# Side chains at a nanobody interface with a head-to-tail stopper

## The starting interface

The starting design is a nanobody (VHH) modelled across a helix, a strand and a loop of its target, a head-to-tail stopper protein.

Target sequence: MDPQKFRKKPLVIEAMRFTGSMNSAEQIAAWCGGRADFDPKPSDPTDANVSIAIPTLEGTMRASCGDYVIRGVQGEFYPCKPDIFEATYEAAD

Starting nanobody: EVQLLESGGGLVQPGGSLRLSCAASGFTGDVDMSSWVRQAPGKGPEWVSGISDYTGDTYYADSVKGRFTISRDNSKNTLYLQMNSLRAEDTAVYYCARYVYISSSKKKIYRGQGTLVTVSS

Computed backbone of the complex, before any changes:
Amino acid sequence: MDPQKFRKKPLVIEAMRFTGSMNSAEQIAAWCGGRADFDPKPSDPTDANVSIAIPTLEGTMRASCGDYVIRGVQGEFYPCKPDIFEATYEAAD
Amino acid sequence: EVQLLESGGGLVQPGGSLRLSCAASGFTGDVDMSSWVRQAPGKGPEWVSGISDYTGDTYYADSVKGRFTISRDNSKNTLYLQMNSLRAEDTAVYYCARYVYISSSKKKIYRGQGTLVTVSS
Repeated sequence: MDPQKFRKKPLVIEAMRFTGSMNSAEQIAAWCGGRADFDPKPSDPTDANVSIAIPTLEGTMRASCGDYVIRGVQGEFYPCKPDIFEATYEAAD
Repeated sequence: EVQLLESGGGLVQPGGSLRLSCAASGFTGDVDMSSWVRQAPGKGPEWVSGISDYTGDTYYADSVKGRFTISRDNSKNTLYLQMNSLRAEDTAVYYCARYVYISSSKKKIYRGQGTLVTVSS
């Protein structure tokens, strides 16, 4: 039995880009029900990595600076790397 | 011109308390977060605590959680660190830092000259 070909239905999703600032993280966390986490950088403890913890039924997923956080078609939130996002989505205006 | 000036350091006995202040001036950009960093003699710097400029949420290193409290008075443009139950290992020069978001993941970090805290009998 050979694999069958399918085409994905065209869907409009919502996303927010995480710029790496605490303001961006806290806004996205409020939108997706997650939490901004603050981790000092090992190379410079006067600076910090900011990430977004996105709780799911299967565990915590994390967005890093530059990632998009996507609201999927069933209302689920997940992070997407910027190069993958830009290759697979366009503005829907 | 941007300036950060720490004060309130000094000599204190173990178990004692001090309150550090950091007066800021000349900031015109969007401050993302403010923090305290310390450096003990002969050691690398250690981040101590931070406060979000947007929400006011506070963050602490495990070594100080429950003993130190960060706060801010926006009317005086001043950051505080209340240090309680001080221990000898808290001896360090304490610096305040401000993180200004510029764009595209670029940040500018401003740091003061520091104030010395010595915890000794």

All structures and binding changes here are a computational model's predictions, not experimental observations. Numbering is sequential along each chain rather than by an antibody scheme.

The nanobody's binding loops CDR1 and CDR2 face the target helix carrying Met22, Asn23 and Glu26. Its Met33, Tyr59 and framework Trp47 gather around target Phe38, on the strand, while CDR3 meets the target loop at Thr46 and Asp47. This design is the current lead until a variant outperforms it, and each variant is built on the current lead and compared with it.

## The target helix and its surroundings

What does p.Asp32Gln do in CDR1? The variant underperforms in silico. Asp32 rests against target Ser21 and Met22 and hydrogen-bonds to the backbone of Met22 and Asn23, whereas glutamine yields no reliable placement. A short, negative side chain may suit the start of this helix, where backbone NH groups are typically exposed.

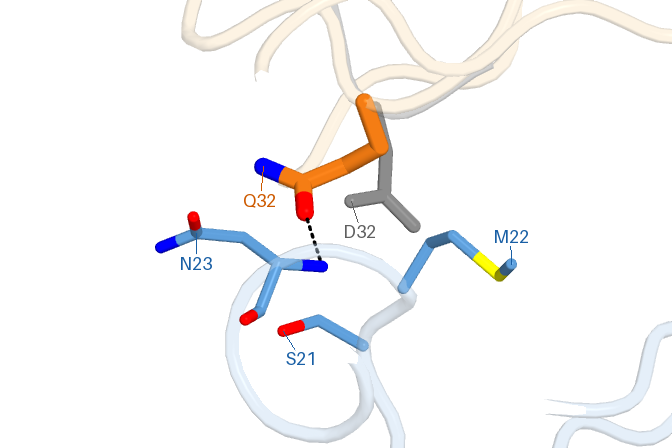
The swap p.Asp32Gln, with the old side chain gray, the new one orange, and target Ser21, Met22 and Asn23 blue. The close-ups each come from a single predicted structure, whose polar contacts are dashed; the text counts only contacts that most of the models share.

How does p.Ser52Arg/p.Asp57Ser fare in CDR2? It is less likely to bind, by the model. Ser52 hydrogen-bonds to target Glu26, and Asp57 puts a like charge nearby. Both swaps look electrostatically helpful, yet the complex becomes uncertain, perhaps because arginine is too bulky.

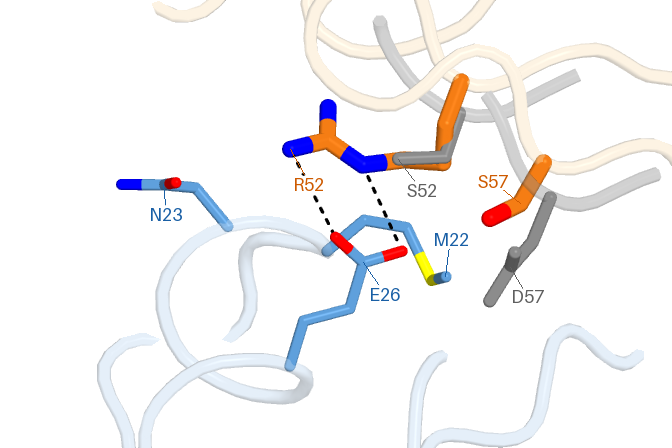
The pair p.Ser52Arg/p.Asp57Ser beside target Met22, Asn23 and Glu26.

What follows from p.Tyr101Val in CDR3? It is predicted to be tolerated, ranking about level, and is not carried forward. Tyrosine leans on target Ser21 while valine only grazes it, suggesting that the ring contributes little here.

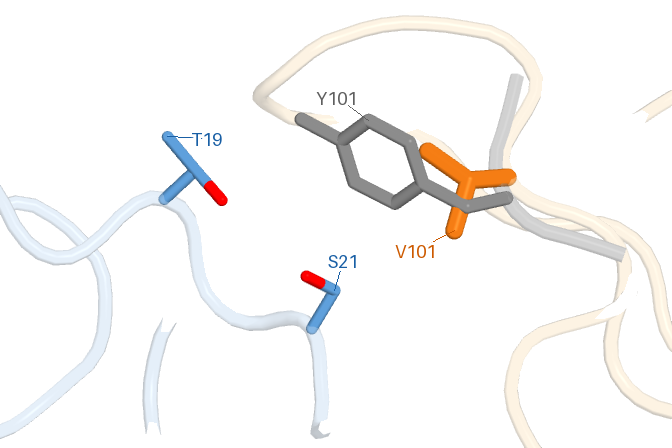
The swap p.Tyr101Val near target Thr19 and Ser21.

And p.Asp32Leu/p.Met33Trp, both in CDR1? The pair is predicted to be damaging. Leucine cannot supply aspartate's hydrogen bonds, and tryptophan adds bulk where methionine meets target Phe38. With no dependable structure, either could be responsible.

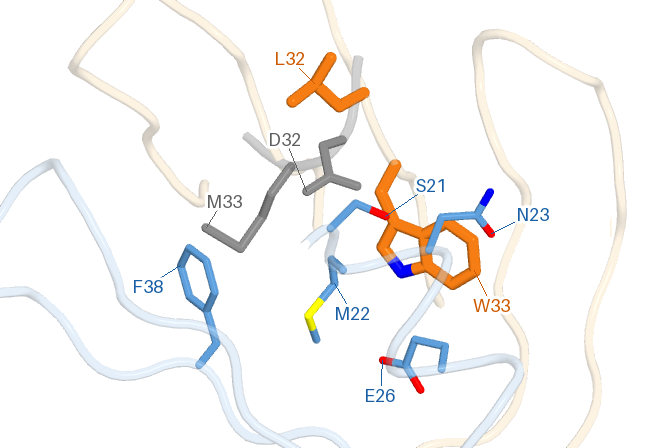
The pair p.Asp32Leu/p.Met33Trp among target Ser21, Met22, Asn23, Glu26 and Phe38.

What happens with p.Asp32Ile/p.Ser105Tyr? This variant underperforms in silico, and its position on the target is unclear. Ser105, in CDR3, has no steady target contact to lose, so suspicion falls on hydrophobic isoleucine at the helix backbone, though tyrosine may also interfere.

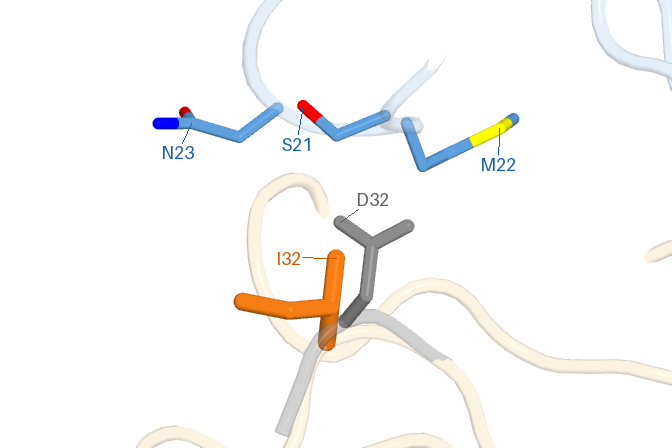
The swap p.Asp32Ile, overlaid on the earlier pose, with target Ser21, Met22 and Asn23.

How does p.Asp32Tyr/p.Thr55Ile compare? By the model, it is less likely to bind. A large ring replaces aspartate, and isoleucine lacks the hydroxyl that Thr55, in CDR2, offers target Glu26. Disturbing both polar sites may explain why no convincing complex emerges.

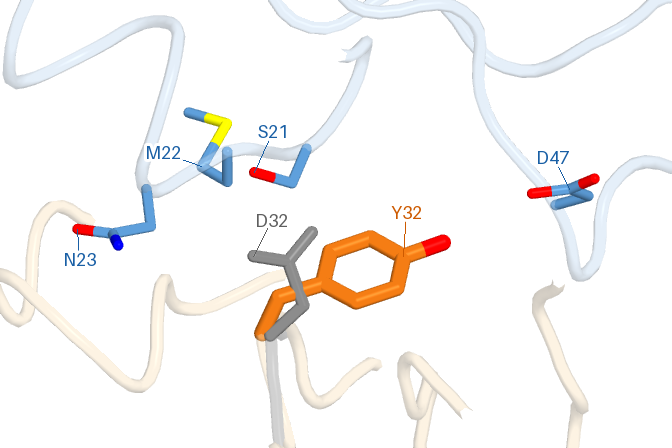
The swap p.Asp32Tyr, overlaid on the earlier pose, with target Ser21, Met22, Asn23 and Asp47.

What about p.Asp32Ser alone? It is predicted to be damaging, leaving the docking uncertain. Serine is small and can hydrogen-bond, so the target's helix backbone probably calls for aspartate's charge or reach as well.

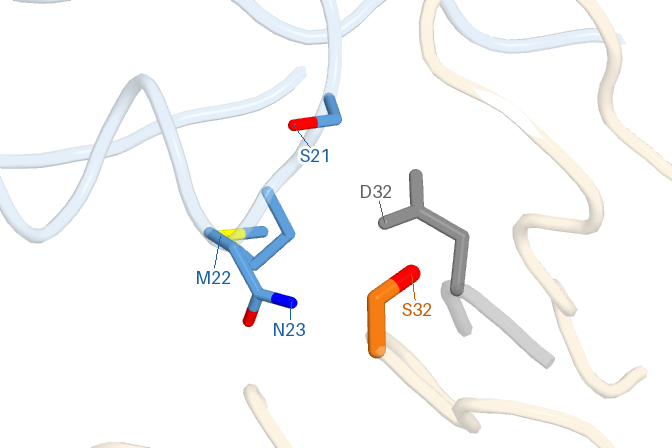
The swap p.Asp32Ser facing target Ser21, Met22 and Asn23.

Where does p.Tyr54Ser/p.Tyr101Glu rank? It underperforms the current lead in silico. The rings that touch target Asn23 and Ser21, respectively, are gone, and no trustworthy arrangement remains. Valine's tolerance at 101 points toward CDR2's Tyr54, but glutamate's charge could also hurt.

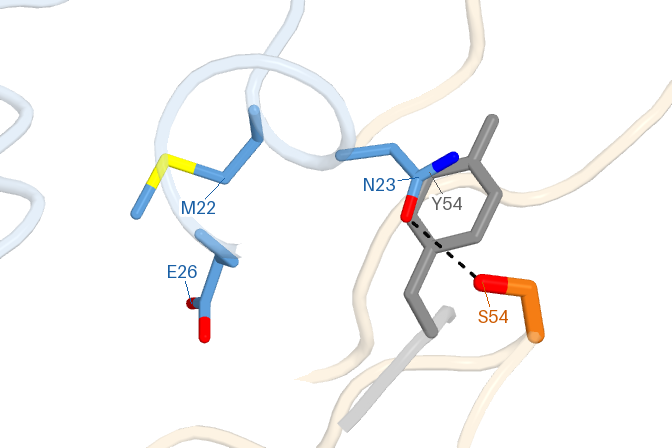
The swap p.Tyr54Ser beside target Met22, Asn23 and Glu26.

## Between the helix and the acidic loop

What is the effect of p.Ser52Tyr/p.Ser105Thr? The model makes binding less likely and cannot place the nanobody securely. Threonine is a mild change away from steady contacts, so tyrosine crowding serine's site at target Glu26 seems the likelier cause.

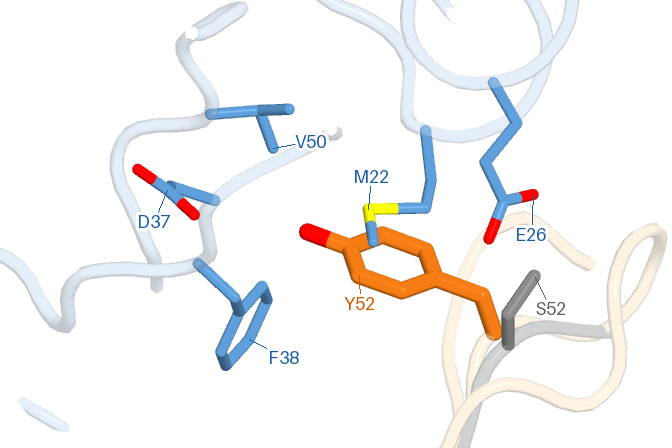
The swap p.Ser52Tyr, overlaid on the earlier pose, near target Met22, Glu26 and Phe38.

How does p.Ser52Tyr/p.Ile109His behave? It is predicted to be damaging. Ile109, in CDR3, lies against target Thr46 and Asp47, but histidine's contacts cannot be read from the doubtful complex. Tyr52, shared with the previous variant, might explain the decline by itself.

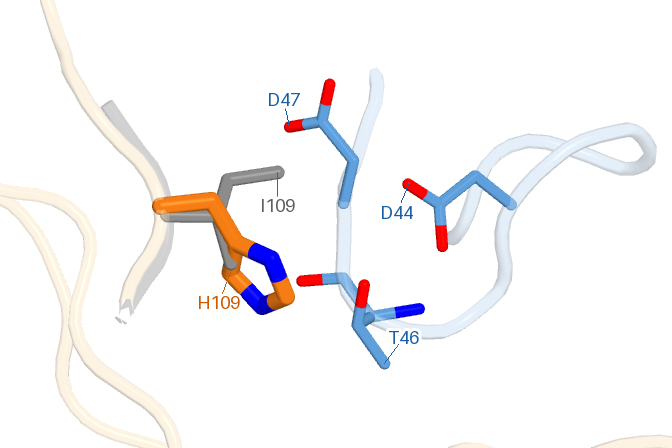
The swap p.Ile109His, overlaid on the earlier pose, with target Asp44, Thr46 and Asp47.

And p.Ser52Trp/p.Tyr99His? This pair underperforms in silico, with no settled binding position. Tyr99, in CDR3, covers target Thr46 and Asp47 and hydrogen-bonds to the Thr46 backbone. Histidine may fall short of that bond, while tryptophan may overfill serine's space.

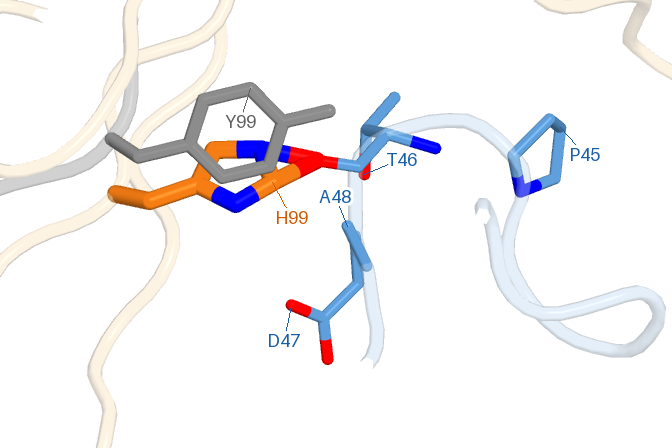
The swap p.Tyr99His against target Pro45, Thr46, Asp47 and Ala48.

What comes of p.Asp32Glu/p.Tyr101Arg? It is less likely to bind, by the model, and its contacts are unresolved. Glutamate keeps the negative charge but may be too long for the helix backbone site. Arginine replacing the ring at target Ser21 could also be responsible.

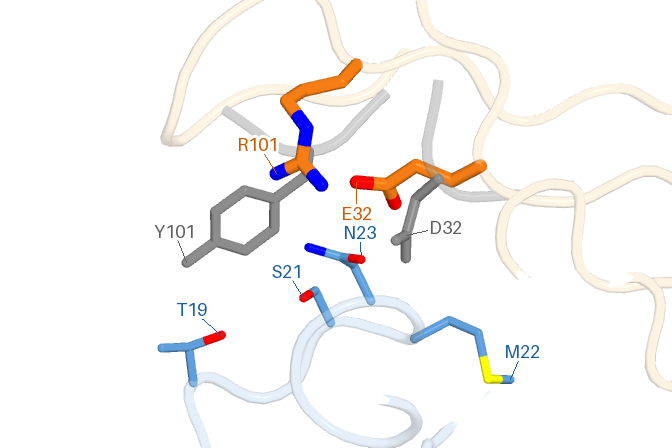
The pair p.Asp32Glu/p.Tyr101Arg with target Thr19, Ser21, Met22 and Asn23.

How does p.Asp32Ile/p.Ile109Tyr fare? The combination is predicted to be damaging and gives no credible complex. Losing aspartate's hydrogen bonds could suffice, so little can be concluded about tyrosine beside target Thr46 and Asp47.

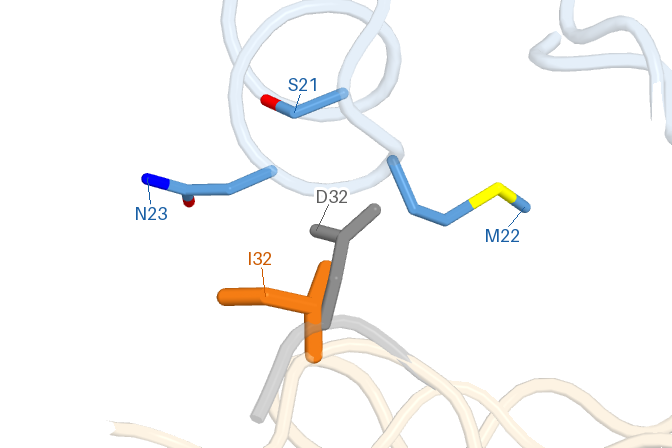
The swap p.Asp32Ile, superimposed on the earlier pose, beside target Ser21, Met22 and Asn23.

## CDR3 and the neighboring strands

What does p.Ile109Arg do? It outperforms the starting design in silico and becomes the current lead. Arginine keeps the packing against target Thr46 and Asp47 and adds a salt bridge to Asp44. Complementing this acidic loop plausibly outweighs the hydrogen bonds lost from binder Asp32 to target Asn23 and from binder Tyr99 to target Thr46.

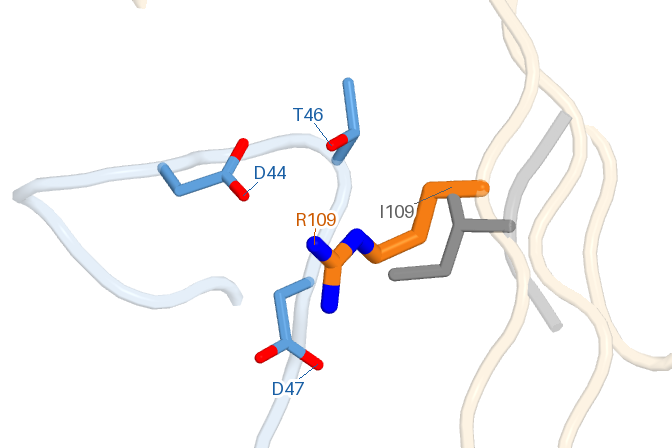
The swap p.Ile109Arg beside target Asp44, Thr46 and Asp47.

What about p.Ser105Gly, also in CDR3? It is predicted to be damaging and is dropped. Serine has no steady partner, and glycine merely brushes target Thr19 and Cys65. Elsewhere, binder Asp32 regains its bond to target Asn23, but binder Tyr99 loses contact with target Phe38 and Asp47. Glycine's flexibility may unsettle the loop.

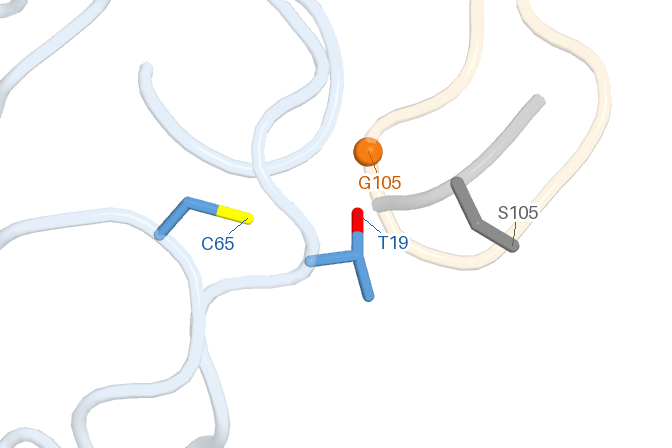
The swap p.Ser105Gly near target Thr19 and Cys65, with the old binder overlaid on the new pose.

Where does p.Met33Phe/p.Arg109Ile rank? It is more likely to bind, by the model, and becomes the current lead. Restoring isoleucine gives up the salt bridge to target Asp44, while phenylalanine, like methionine, contacts target Met22 and Phe38. Only Phe33 now differs from the starting design, so it earns the credit, perhaps because a rigid ring fills this hydrophobic patch better.

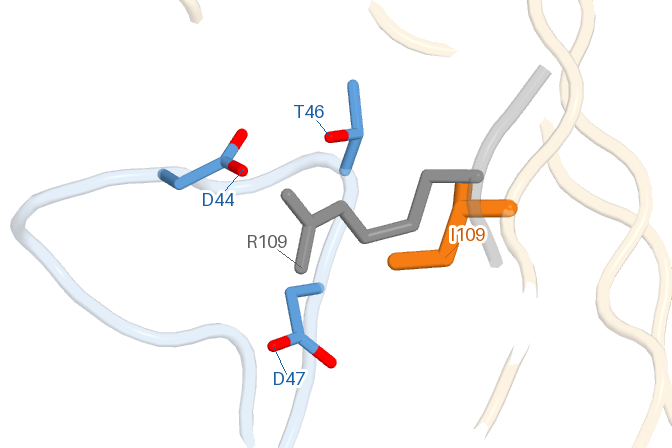
The swap p.Arg109Ile with target Asp44, Thr46 and Asp47.

What follows from p.Thr55Gly/p.Lys107Phe? The pair is predicted to be advantageous and takes over as the current lead. Glycine hydrogen-bonds to target Glu26 through its backbone, replacing threonine's bond. In CDR3, phenylalanine settles against target Val50, giving up lysine's salt bridge to target Asp47 and hydrogen bond to the Ala48 backbone. Hydrophobic contact and relief of repulsion from target Lys41 may compensate, but neither swap is tested alone.

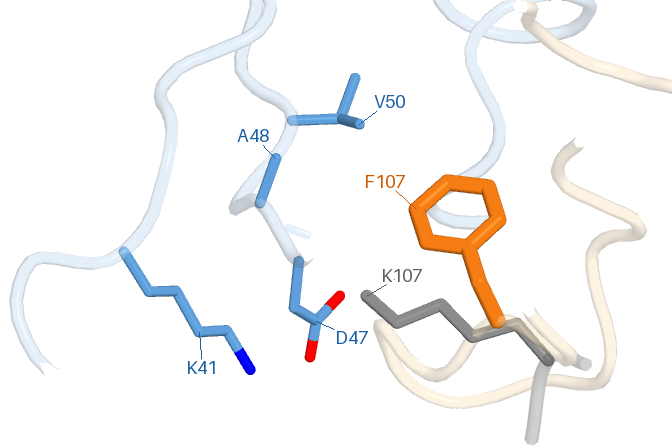
The swap p.Lys107Phe among target Lys41, Asp47, Ala48 and Val50.

## The hydrophobic patch and the helix face

How does p.Phe33Val/p.Gly55Thr compare? It underperforms in silico by a wide margin and is set aside. Valine still touches target Met22 and Phe38, and threonine bonds to Glu26, but binder Tyr99 loses its bond to target Thr46 and binder Ile109 leaves target Asp47. Since earlier leads carry Thr55, valine underfilling the patch is the likelier, though unproven, explanation.

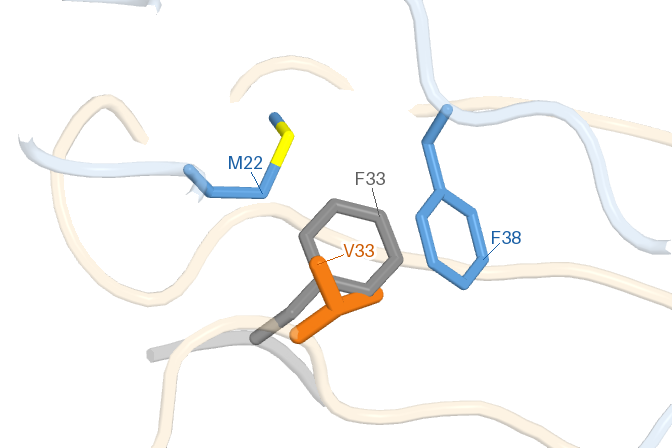
The swap p.Phe33Val against target Met22 and Phe38.

What happens with p.Tyr54Asn in CDR2? By the model, it is far less likely to bind, so tyrosine stays. The ring lies along target Asn23 and Gln27, whereas the asparagine variant cannot be placed reliably. Even this polar helix face seems to favor a broad packing surface.

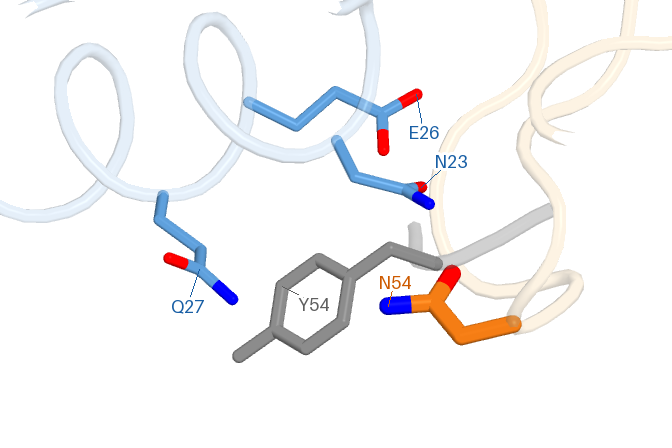
The swap p.Tyr54Asn beside target Asn23, Glu26 and Gln27.

## The whole interface

The best design is the start plus p.Met33Phe/p.Thr55Gly/p.Lys107Phe. It far outperforms the start in silico, and its interface is predicted with moderate confidence.

Final nanobody: EVQLLESGGGLVQPGGSLRLSCAASGFTGDVDFSSWVRQAPGKGPEWVSGISDYGGDTYYADSVKGRFTISRDNSKNTLYLQMNSLRAEDTAVYYCARYVYISSSKFKIYRGQGTLVTVSS

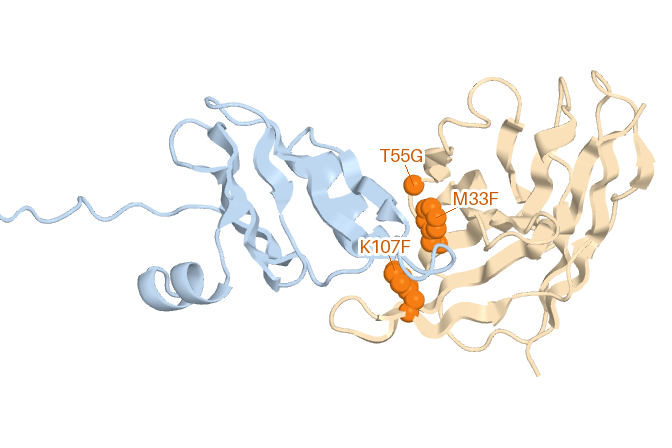
The final complex, with the target pale blue, the binder pale orange and side chains that differ from the start as orange spheres.

Along the target helix, the predictions favor a binder with aspartate at 32 for the backbone, a small hydrogen-bonding serine at 52 for Glu26, and tyrosine at 54 for Asn23 and Gln27. They favor phenylalanine at 33 against target Met22 and Phe38, amid the binder's aromatic Trp47, Tyr59 and Tyr99.

Binder Gly55 and Phe107 are favored as a pair, meeting target Glu26 and Val50. Position 109 can cover the acidic loop with isoleucine or arginine. Arginine does better alongside Met33 but is untested with Phe33. Position 101 accepts valine in the starting design.

The predictions argue against replacing Asp32, trading Tyr54 for a small polar residue or putting glycine at 105. On the less direct evidence of paired swaps, they also discourage bulk at 52 and valine at 33.